Scientist: How does a small helical protein grip a surface where a few oily side chains lie among many charged and polar ones? The target is ribulose-phosphate 3-epimerase from Clostridium.

Its sequence is: MEAIISPSLLSANVCNYSEDFRIFNEKDIKVIHIDIMDGHYVPNISIGLGQLAALRKLTTAEFDVHLMVTNPDEYVEALVEAGANSITIHSEVATHLYKSIHYLKSFGIKAGVALNPATPINCLEYVYPLLDRVLIMSVEPGFGGQSFVPFALDKISQLNEIKAENNYEFTIQVDGGINLYNVEDVIKAGARDIVIGSSLFNEGLAKNIDLFNQKIININNTP

The starting binder, 63 residues with two helices, is: MNEYERELKELRAQQIAVVRRQHAGEDDPESRRELARLVARFRRVQREHQRAFRAAQRAEARR

Computed backbone of the complex, before any changes:
């Protein structure tokens, strides 16, 4: 699988989503990363279900929902109805993780699990075969503009080795503090879905998409 | 709402109805086959929608 960028809607222009989505469509963005926050798991509140449903009409891109709530199973049905194509829940709040993953998959959507910076990957040992996505947080969840945590590279590399060794199919996604200077490091470590917020939206969304895409092309052409 | 969007919305509603019945005690081979058919149809319609969406964008860009 070639690496892709997934714009983080948290950094989008909330006063003009239509323009950002027009640019996503023009640049053939395949996956849009959508953060749902309840103010309890993280001290922030993001977009509502009605807003998500309205945004669904602006694109055919995959809606990759990162669900940062204390009670994730309670939101699944409504998110599916609103147009989510993938739902990622946090391992730290999924007290019945195996059951929650099966519940997600019953809707025919992609099932993902996210890990906070301090959470070791071994909590996923018995569920890797069920997962479509593993999200490695390289910053604390809930806030944009944080600096990349360097030990996240070790997690990505270890996860990539486990994936290769067992022929698992999940995609390794990384979110937090990604910029043009460190994107190569995360891809070389094994990440293939690169969530980018402020570095993508600041000072020209369309230009920055081109810069990141060119960087990925250059990485893929390295012998 | 275009024809693809209407069909996708209806298919999701049907999927949700099947999952609710499964949780209410009707999780059997028939309900699993019904859900599989709905998921497969949703994916097919979604691909057709994506193709139509891209074609419309290309036509608009040529204006």
């Amino acid at each position: 699988m070639e690496a892709i960028i997934s714009p983080s809607l948290l950094s989008a222009n909330v006063c003009n989503y239509s323009e950002d989505f027009r640019i996503f469509n023009e640049k053939d963005i395949k996956v849009i990363h959508i953060d749902i926050m309840d103010g309890h798991y993280v001290p922030n509140i993001s977009i509502g279900l009605g807003q998500l449903a309205a945004l669904r009409k602006l694109t055919t891109a995959e809606f990759d929902v990162h669900l940062m709530v204390t009670n994730p199973d309670e939101y699944v049905e409504a998110l599916v109805e609103a147009g989510a194509n993938s739902i990622t829940i946090h391992s730290e709040v999924a007290t019945h993780l195996y059951k929650s993953i099966h519940y997600l998959k019953s809707f025919g959507i992609k099932a993902g699990v996210a890990l906070n910076p301090a959470t070791p990957i071994n909590c996923l040992e018995y569920v890797y075969p069920l997962l479509d996505r593993v999200l490695i947080m390289s910053v604390e969840p809930g806030f944009g503009g944080q600096s990349f945590v360097p030990f996240a590279l070790d997690k990505i590399s270890q996860l990539n080795e486990i994936k290769a060794e067992n022929n698992y199919e999940f995609t390794i996604q990384v979110d937090g503090g990604i910029n043009l200077y460190n994107v190569e490091d995360v891809i070389k470590a094994g990440a293939r879905d690169i969530v980018i917020g402020s570095s993508l939206f600041n000072e020209g969304l369309a230009k920055n998409i081109d810069l990141f895409n060119q960087k990925i092309i250059n990485i893929n052409n390295t012998p | 709402m275009n024809e693809y969007e209407r069909e996708l919305k209806e298919l999701r509603a049907q999927q949700i109805a099947v999952v609710r019945r499964q949780h209410a005690g009707e999780d059997d081979p028939e309900s699993r086959r019904e859900l599989a058919r709905l998921v497969a149809r949703f994916r097919r319609v979604q691909r057709e929608h994506q193709r139509a969406f891209r074609a419309a964008q290309r036509a608009e860009a040529r204006r």

Colleague: It must cover the nonpolar patches while giving nearby polar groups suitable partners. Every structure and binding effect here comes from computation, and none is measured.

Scientist: The first candidate changes the binder's glutamine 46 to glutamate and glutamine 50 to lysine, both in helix 2. Gln46 grazes the target's Asn85, and Gln50 rests against its Thr60. What happens?

Colleague: The modelled interface improves, making this the working design. Glu46 hydrogen-bonds to Asn85, while Lys50 keeps the Thr60 contact. The binder's Val19 also reaches the target's Tyr103, and its Phe53 reaches Leu58. A carboxylate is a good hydrogen-bond acceptor, which may explain the gain, though either mutation could contribute.

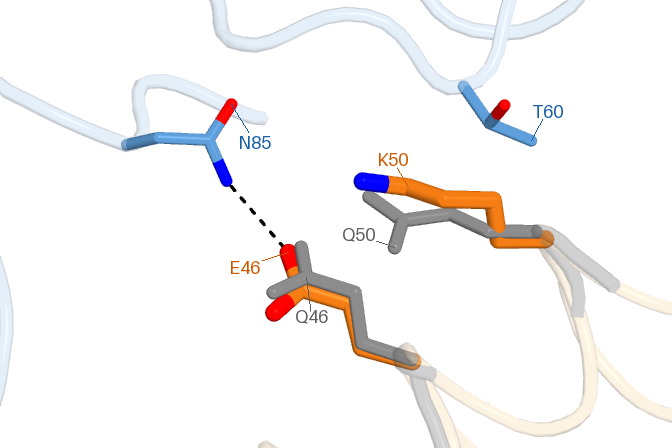
Glutamine 46 to glutamate and glutamine 50 to lysine near Asn85 and Thr60, with old side chains gray, new ones orange and target residues blue. Throughout, dashed lines are the polar contacts of just the one model drawn; the discussion ignores those that don't recur across predictions.

Scientist: In helix 1, Val19 touches the target's Tyr103, Ser106 and Phe107, and Arg20 forms a salt bridge with its Glu77. What about valine 19 to leucine with arginine 20 to valine?

Colleague: Computed binding drops sharply, so both are discarded. No reliable bound arrangement emerges. Valine cannot replace the salt bridge, and the longer leucine may crowd its neighbors.

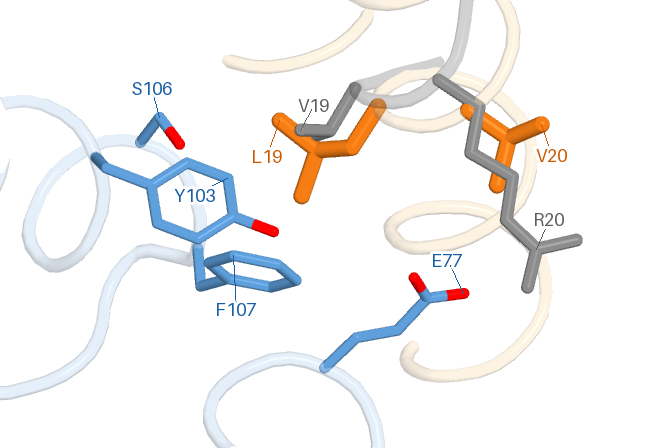
Valine 19 to leucine and arginine 20 to valine, with the target's Glu77, Tyr103, Ser106 and Phe107.

Scientist: Ile16 in helix 1 lies against the target's Glu77, Glu81 and Phe107, and Leu35 in helix 2 against its Ser106. Suppose we change isoleucine 16 to methionine and leucine 35 to methionine.

Colleague: That underperforms in silico, and the working design stands. Met16 adds the target's Val80, but Met35 only brushes Ser106. Val19 loses Tyr103, and Arg20 packs less against Glu77. Flexible methionines may hold the helices less firmly.

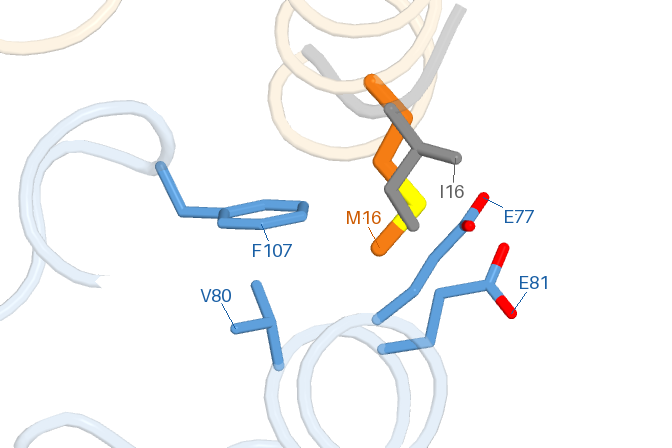
Isoleucine 16 to methionine, with the target's Glu77, Val80, Glu81 and Phe107.

Scientist: And isoleucine 16 to leucine, at that same patch, with glutamine 57 to glutamate? Gln57, in helix 2, hydrogen-bonds to the backbone of the target's Asn25.

Colleague: The modelled interface deteriorates greatly, so neither stays. Leu16 keeps Glu81 and Phe107 but loses Glu77, and the same Val19 and Arg20 packing disappears. Glu57 scarcely reaches Asn25, plausibly because it lacks glutamine's hydrogen-bond donor.

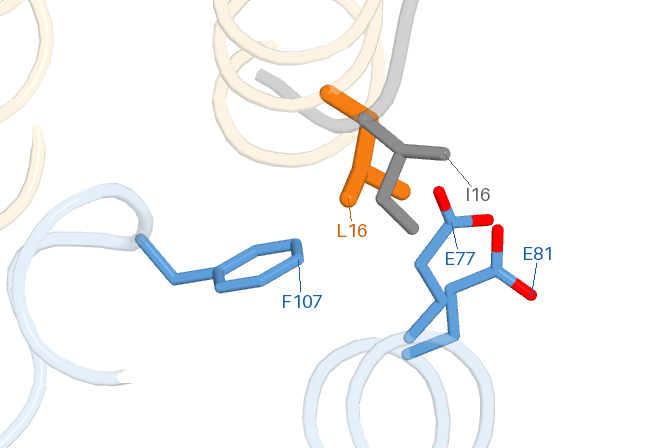
Isoleucine 16 to leucine, with the target's Glu77, Glu81 and Phe107.

Scientist: Another candidate pairs isoleucine 16 to asparagine with arginine 54 to glycine. Arg54, in helix 2, makes a salt bridge to the target's Asp28 but also sits near its positive Lys30.

Colleague: The pair is predicted to diminish binding severely and is dropped. The binder finds no convincing placement. Asparagine puts a polar group against Phe107, while glycine removes the salt bridge and may loosen the helix.

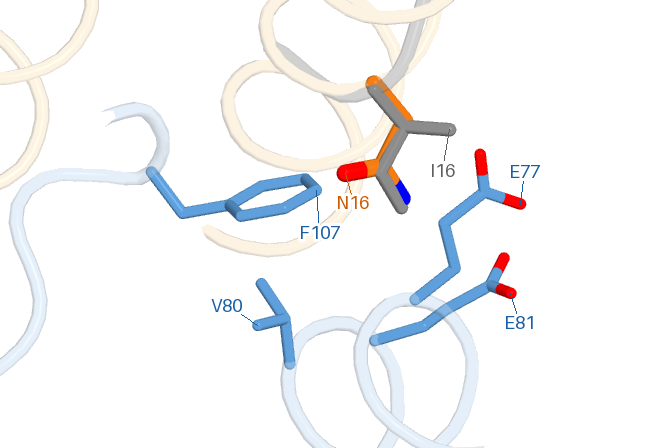
Isoleucine 16 to asparagine, overlaid on the earlier design's pose, with the target's Glu77, Val80, Glu81 and Phe107.

Scientist: What of isoleucine 16 to valine with phenylalanine 53 to methionine? Phe53, in helix 2, spans the target's Asn25, Leu58, Thr59 and Thr60.

Colleague: Computed binding goes down steeply, and the working design is unchanged. Val16 retains isoleucine's partners, whereas Met53 holds only Thr60. That points toward the missing ring, whose broad face can cover several residues, although the smaller valine may cost something too.

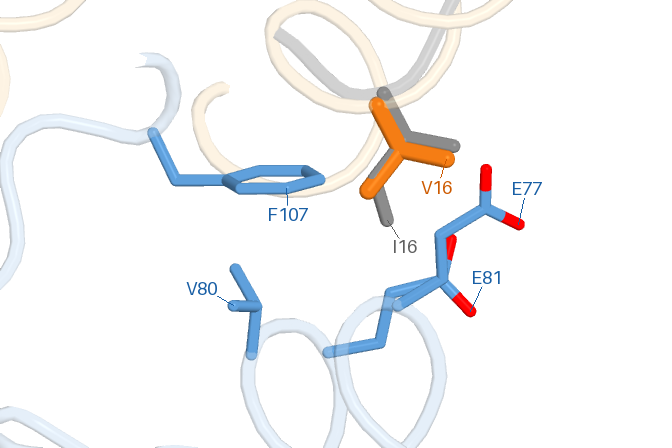
Isoleucine 16 to valine, with the target's Glu77, Val80, Glu81 and Phe107.

Scientist: His23 in helix 1 has no stable partner in the working design, and Val39 in helix 2 touches the target's Gly108. How do histidine 23 to methionine and valine 39 to isoleucine fare?

Colleague: Together they outperform in silico and give the new working design. Met23 lies against the target's Tyr103, and Ile39 reaches Phe107 as well as Gly108. Covering these aromatic rings with nonpolar side chains seems to outweigh the contacts lost between Val19 and Tyr103 and between Leu35 and Ser106.

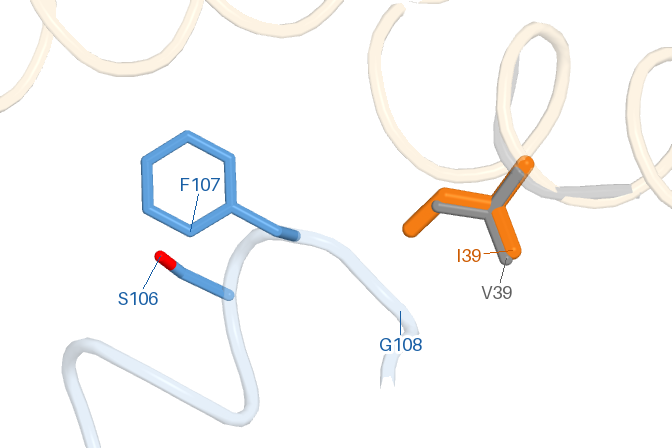
Valine 39 to isoleucine, with the target's Ser106, Phe107 and Gly108.

Scientist: Arg12 in helix 1 touches the target's Val80 and hydrogen-bonds to its Phe107 backbone. Arg43 in helix 2 bonds to its Gly108 backbone. What follows from arginine 12 to phenylalanine and arginine 43 to glutamine?

Colleague: A large fall in computed binding, so both arginines stay. No trustworthy complex appears. Phenylalanine's ring cannot donate those hydrogen bonds, and glutamine may be too short to reach the backbone.

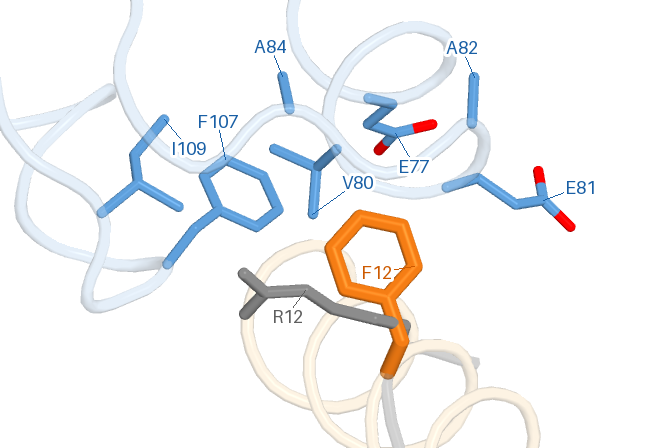
Arginine 12 to phenylalanine, overlaid on the earlier design's pose, with target residues including Val80, Glu81 and Phe107.

Scientist: Val19 now touches the target's Ser106 and Phe107, and Phe53 still covers Asn25 and Leu58 through Thr60. Consider valine 19 to alanine with phenylalanine 53 to methionine.

Colleague: The modelled interface deteriorates badly, and the candidate is set aside. Its position on the target is uncertain, probably because both helices give up packing surface at once.

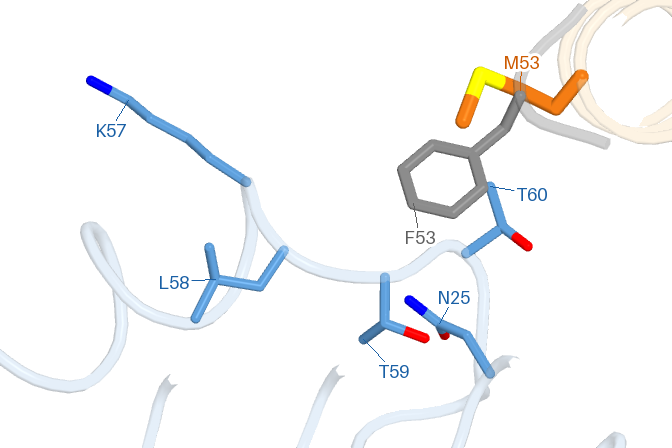
Phenylalanine 53 to methionine, with the target's Asn25, Lys57, Leu58, Thr59 and Thr60.

Scientist: Gln15 in helix 1 just skims the target's Phe107. What about glutamine 15 to leucine, together with phenylalanine 53 to glutamine?

Colleague: It underperforms by a wide margin in silico and is not kept. There is no dependable pose to inspect. Losing the ring at 53 is a likely cause, and it could mask any effect of Leu15.

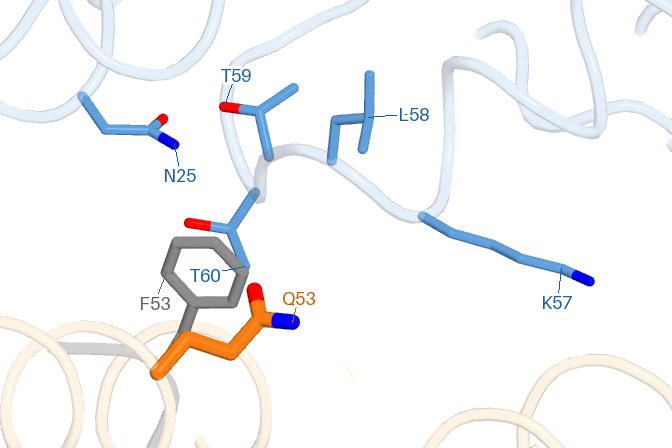
Phenylalanine 53 to glutamine, overlaid on the earlier design's pose, with the target's Asn25 and Lys57 through Thr60.

Scientist: In helix 2, Ile39 contacts the target's Phe107 and Gly108, and His49 its Thr60. Suppose we make isoleucine 39 to leucine and histidine 49 to asparagine.

Colleague: Computed binding goes down, so we retain the working design. Leu39 keeps Gly108 but misses Phe107, and Asn49 hardly meets Thr60. Isoleucine branches closer to the backbone than leucine, which may aim it better at the ring.

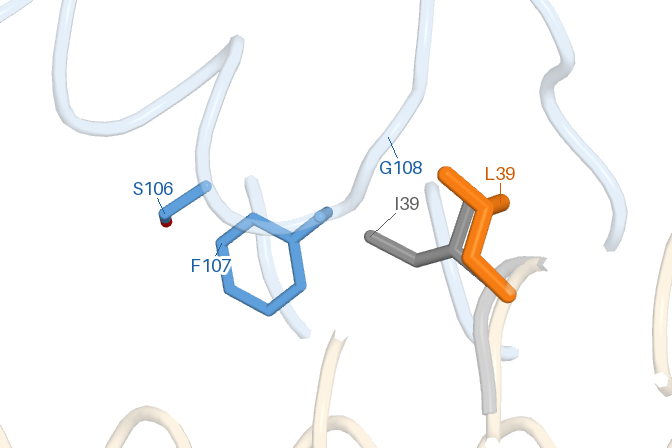
Isoleucine 39 to leucine, with the target's Ser106, Phe107 and Gly108.

Scientist: Arg54 still pairs with the target's Asp28 near Lys30, and Gln57 packs against and bonds to its Asn25. And with arginine 54 to phenylalanine plus glutamine 57 to arginine?

Colleague: Those are predicted to diminish binding and go no further. Phe54 finds no lasting partner, and Arg57 only grazes Asn25. Relieving repulsion from Lys30 apparently does not repay the lost salt bridge and hydrogen bond.

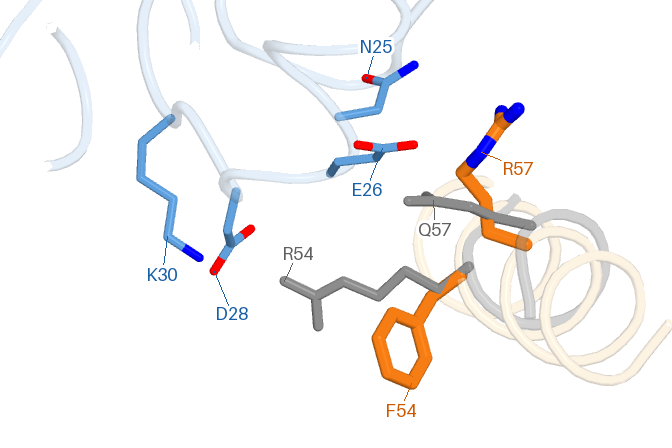
Arginine 54 to phenylalanine and glutamine 57 to arginine, with the target's Asn25, Glu26, Asp28 and Lys30.

Scientist: Take valine 19 to glutamine and lysine 50 to leucine. The valine sits on the target's Ser106 and Phe107, the lysine on its Thr60.

Colleague: The modelled interface deteriorates sharply, and both are rejected. No clear binding mode remains. Position 19 may need valine's compact, nonpolar shape, since larger, smaller and polar replacements all accompany losses, though each comes with another mutation.

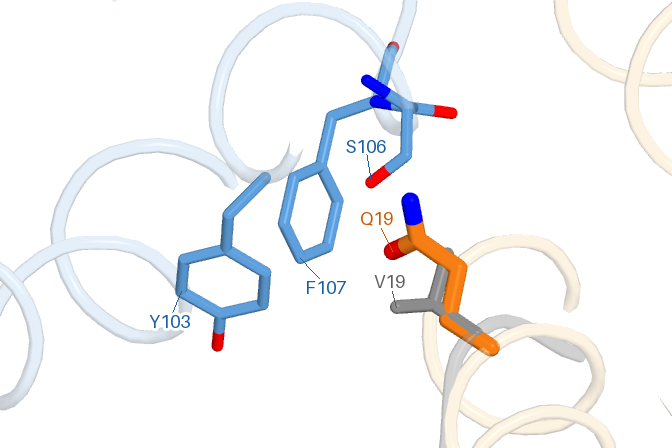
Valine 19 to glutamine, overlaid on the earlier design's pose, with the target's Tyr103, Ser106 and Phe107.

Scientist: What about arginine 43 to leucine and glutamine 57 to aspartate? The old residues bond to the target's backbone at Gly108 and Asn25, respectively.

Colleague: Computed binding falls a long way, leaving the working design as it is. Leu43 has no steady contact, and Asp57 barely meets Asn25. Neither side chain can donate a hydrogen bond, a likely reason. The binder's Gln15 gains one to the Phe107 backbone, but Val19 loses Ser106 and Ile39 loses Phe107.

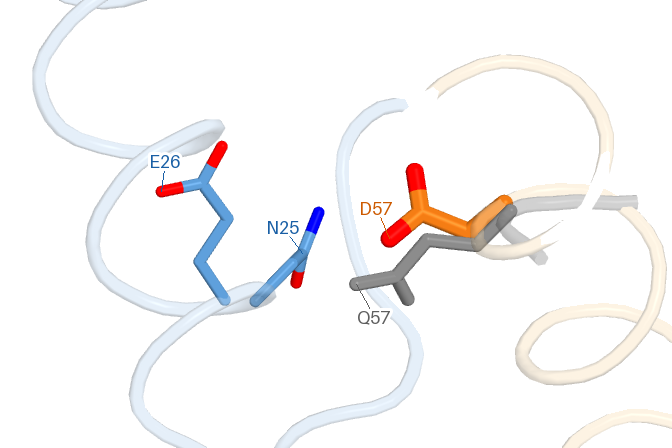
Glutamine 57 to aspartate, with the target's Asn25 and Glu26.

Scientist: In helix 1, Glu5 brushes the target's Lys57, and Arg20 pairs with its Glu77. How does glutamate 5 to aspartate with arginine 20 to glutamate do?

Colleague: It underperforms heavily in silico and is discarded. The binder cannot be placed with confidence. Reversing the charge at 20 probably turns attraction to Glu77 into repulsion.

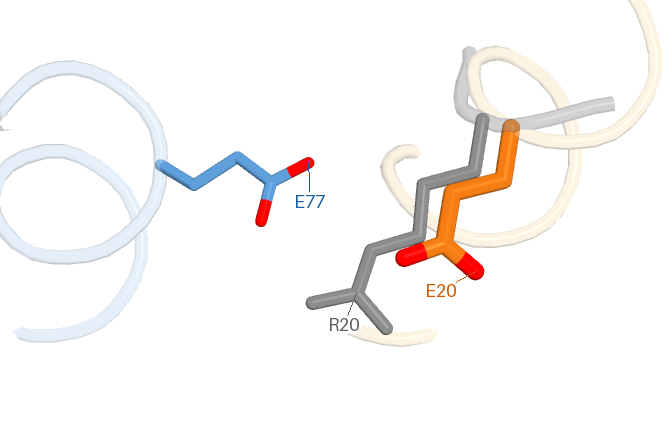
Arginine 20 to glutamate, overlaid on the earlier design's pose, with the target's Glu77.

Scientist: And arginine 20 to proline with phenylalanine 53 to methionine, at that salt bridge and the patch around the target's Thr60?

Colleague: That combination is predicted to diminish binding greatly, so it is not carried forward. Again no credible complex forms. Proline removes the charge and may kink helix 1, while methionine offers less surface than the ring.

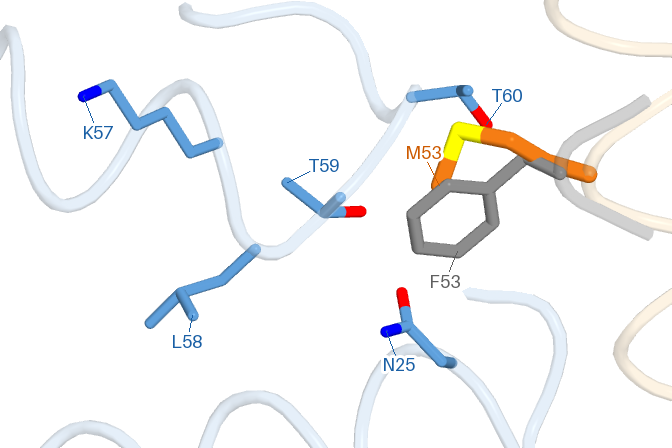
Phenylalanine 53 to methionine, with the target's Asn25 and Lys57 through Thr60.

Scientist: Asn2, in the binder's opening loop, has no consistent contact, and Gln15 skims the target's Phe107. What do asparagine 2 to threonine and glutamine 15 to isoleucine do?

Colleague: Computed binding goes up, and this becomes the working design. Thr2 remains unengaged, while Ile15 packs against Phe107, making extra nonpolar coverage the likelier explanation. The binder's Arg12 also shifts, trading Val80 and its backbone hydrogen bond for the target's Glu81 and Gly83, near the like-charged Arg56. So that bond appears dispensable here.

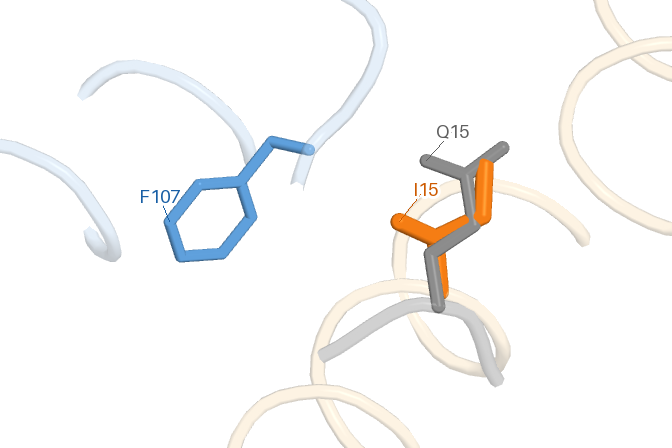
Glutamine 15 to isoleucine, with the target's Phe107.

Scientist: Ile16 now touches the target's Glu77, Val80, Glu81 and Phe107, and Lys50 its Thr60. What about isoleucine 16 to leucine with lysine 50 to tyrosine?

Colleague: The modelled interface deteriorates markedly, so neither is adopted. Leu16 keeps the same partners, and Tyr50 leaves Thr60 to hydrogen-bond with the target's Asp28 and Lys30. Arg54 gains contacts with Asn25 and Asp28, while Val19 loses Ser106 and Phe53 loses Thr59. These contacts do not readily explain so large a decline.

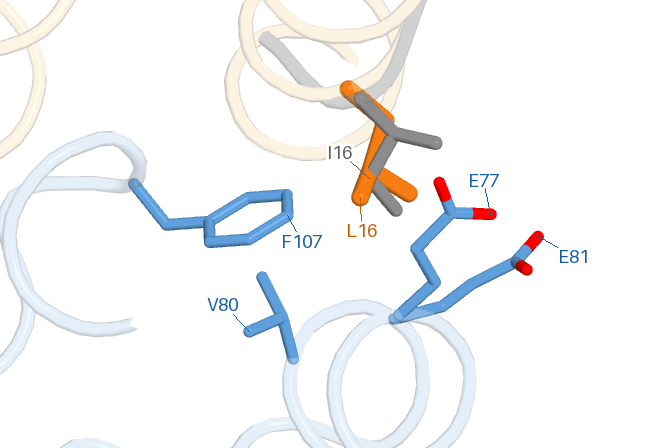
Isoleucine 16 to leucine, with the target's Glu77, Val80, Glu81 and Phe107.

Scientist: Which design comes out best overall?

Colleague: The one carrying Thr2, Ile15, Met23, Ile39, Glu46 and Lys50. It far outperforms the start in silico, with a confidently modelled interface.

Its sequence is: MTEYERELKELRAQIIAVVRRQMAGEDDPESRRELARLIARFRRVEREHKRAFRAAQRAEARR

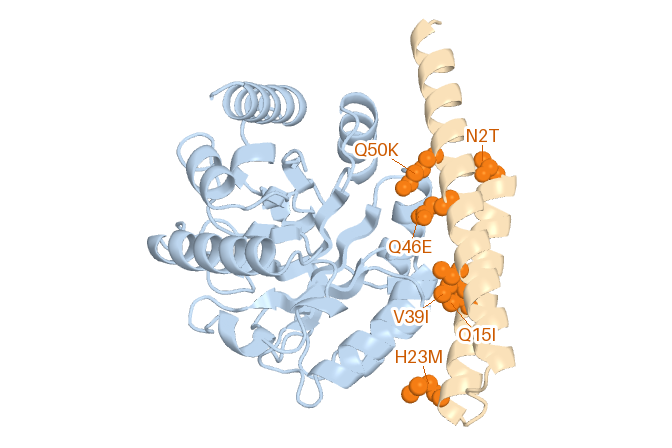
The final complex, with the target pale blue, the binder pale orange and side chains differing from the start as orange spheres.

Scientist: So what does this target want from a binder?

Colleague: The predictions favor compact, branched nonpolar side chains around the target's Phe107, supplied by the binder's Ile15, Ile16, Val19 and Ile39, with Met23 covering Tyr103 nearby. At the other patch, they favor an aromatic ring at binder position 53, lying across the target's Asn25, Thr59 and Thr60, with His49 and Lys50 alongside.

Around those patches, they favor a positive charge at binder position 20 for the target's Glu77, hydrogen-bond donors at 43 and 57 for its Gly108 and Asn25 backbone, and an acceptor at 46 for its Asn85.

They disfavor polar residues at 16 or 19, loss of the ring at 53, acids at 20 or 57, and glycine or proline within the helices. Even leucine for isoleucine at 16 or 39 accompanies predicted losses, so shape seems to matter alongside oiliness. Because the mutations come in pairs, each single-position preference remains an inference.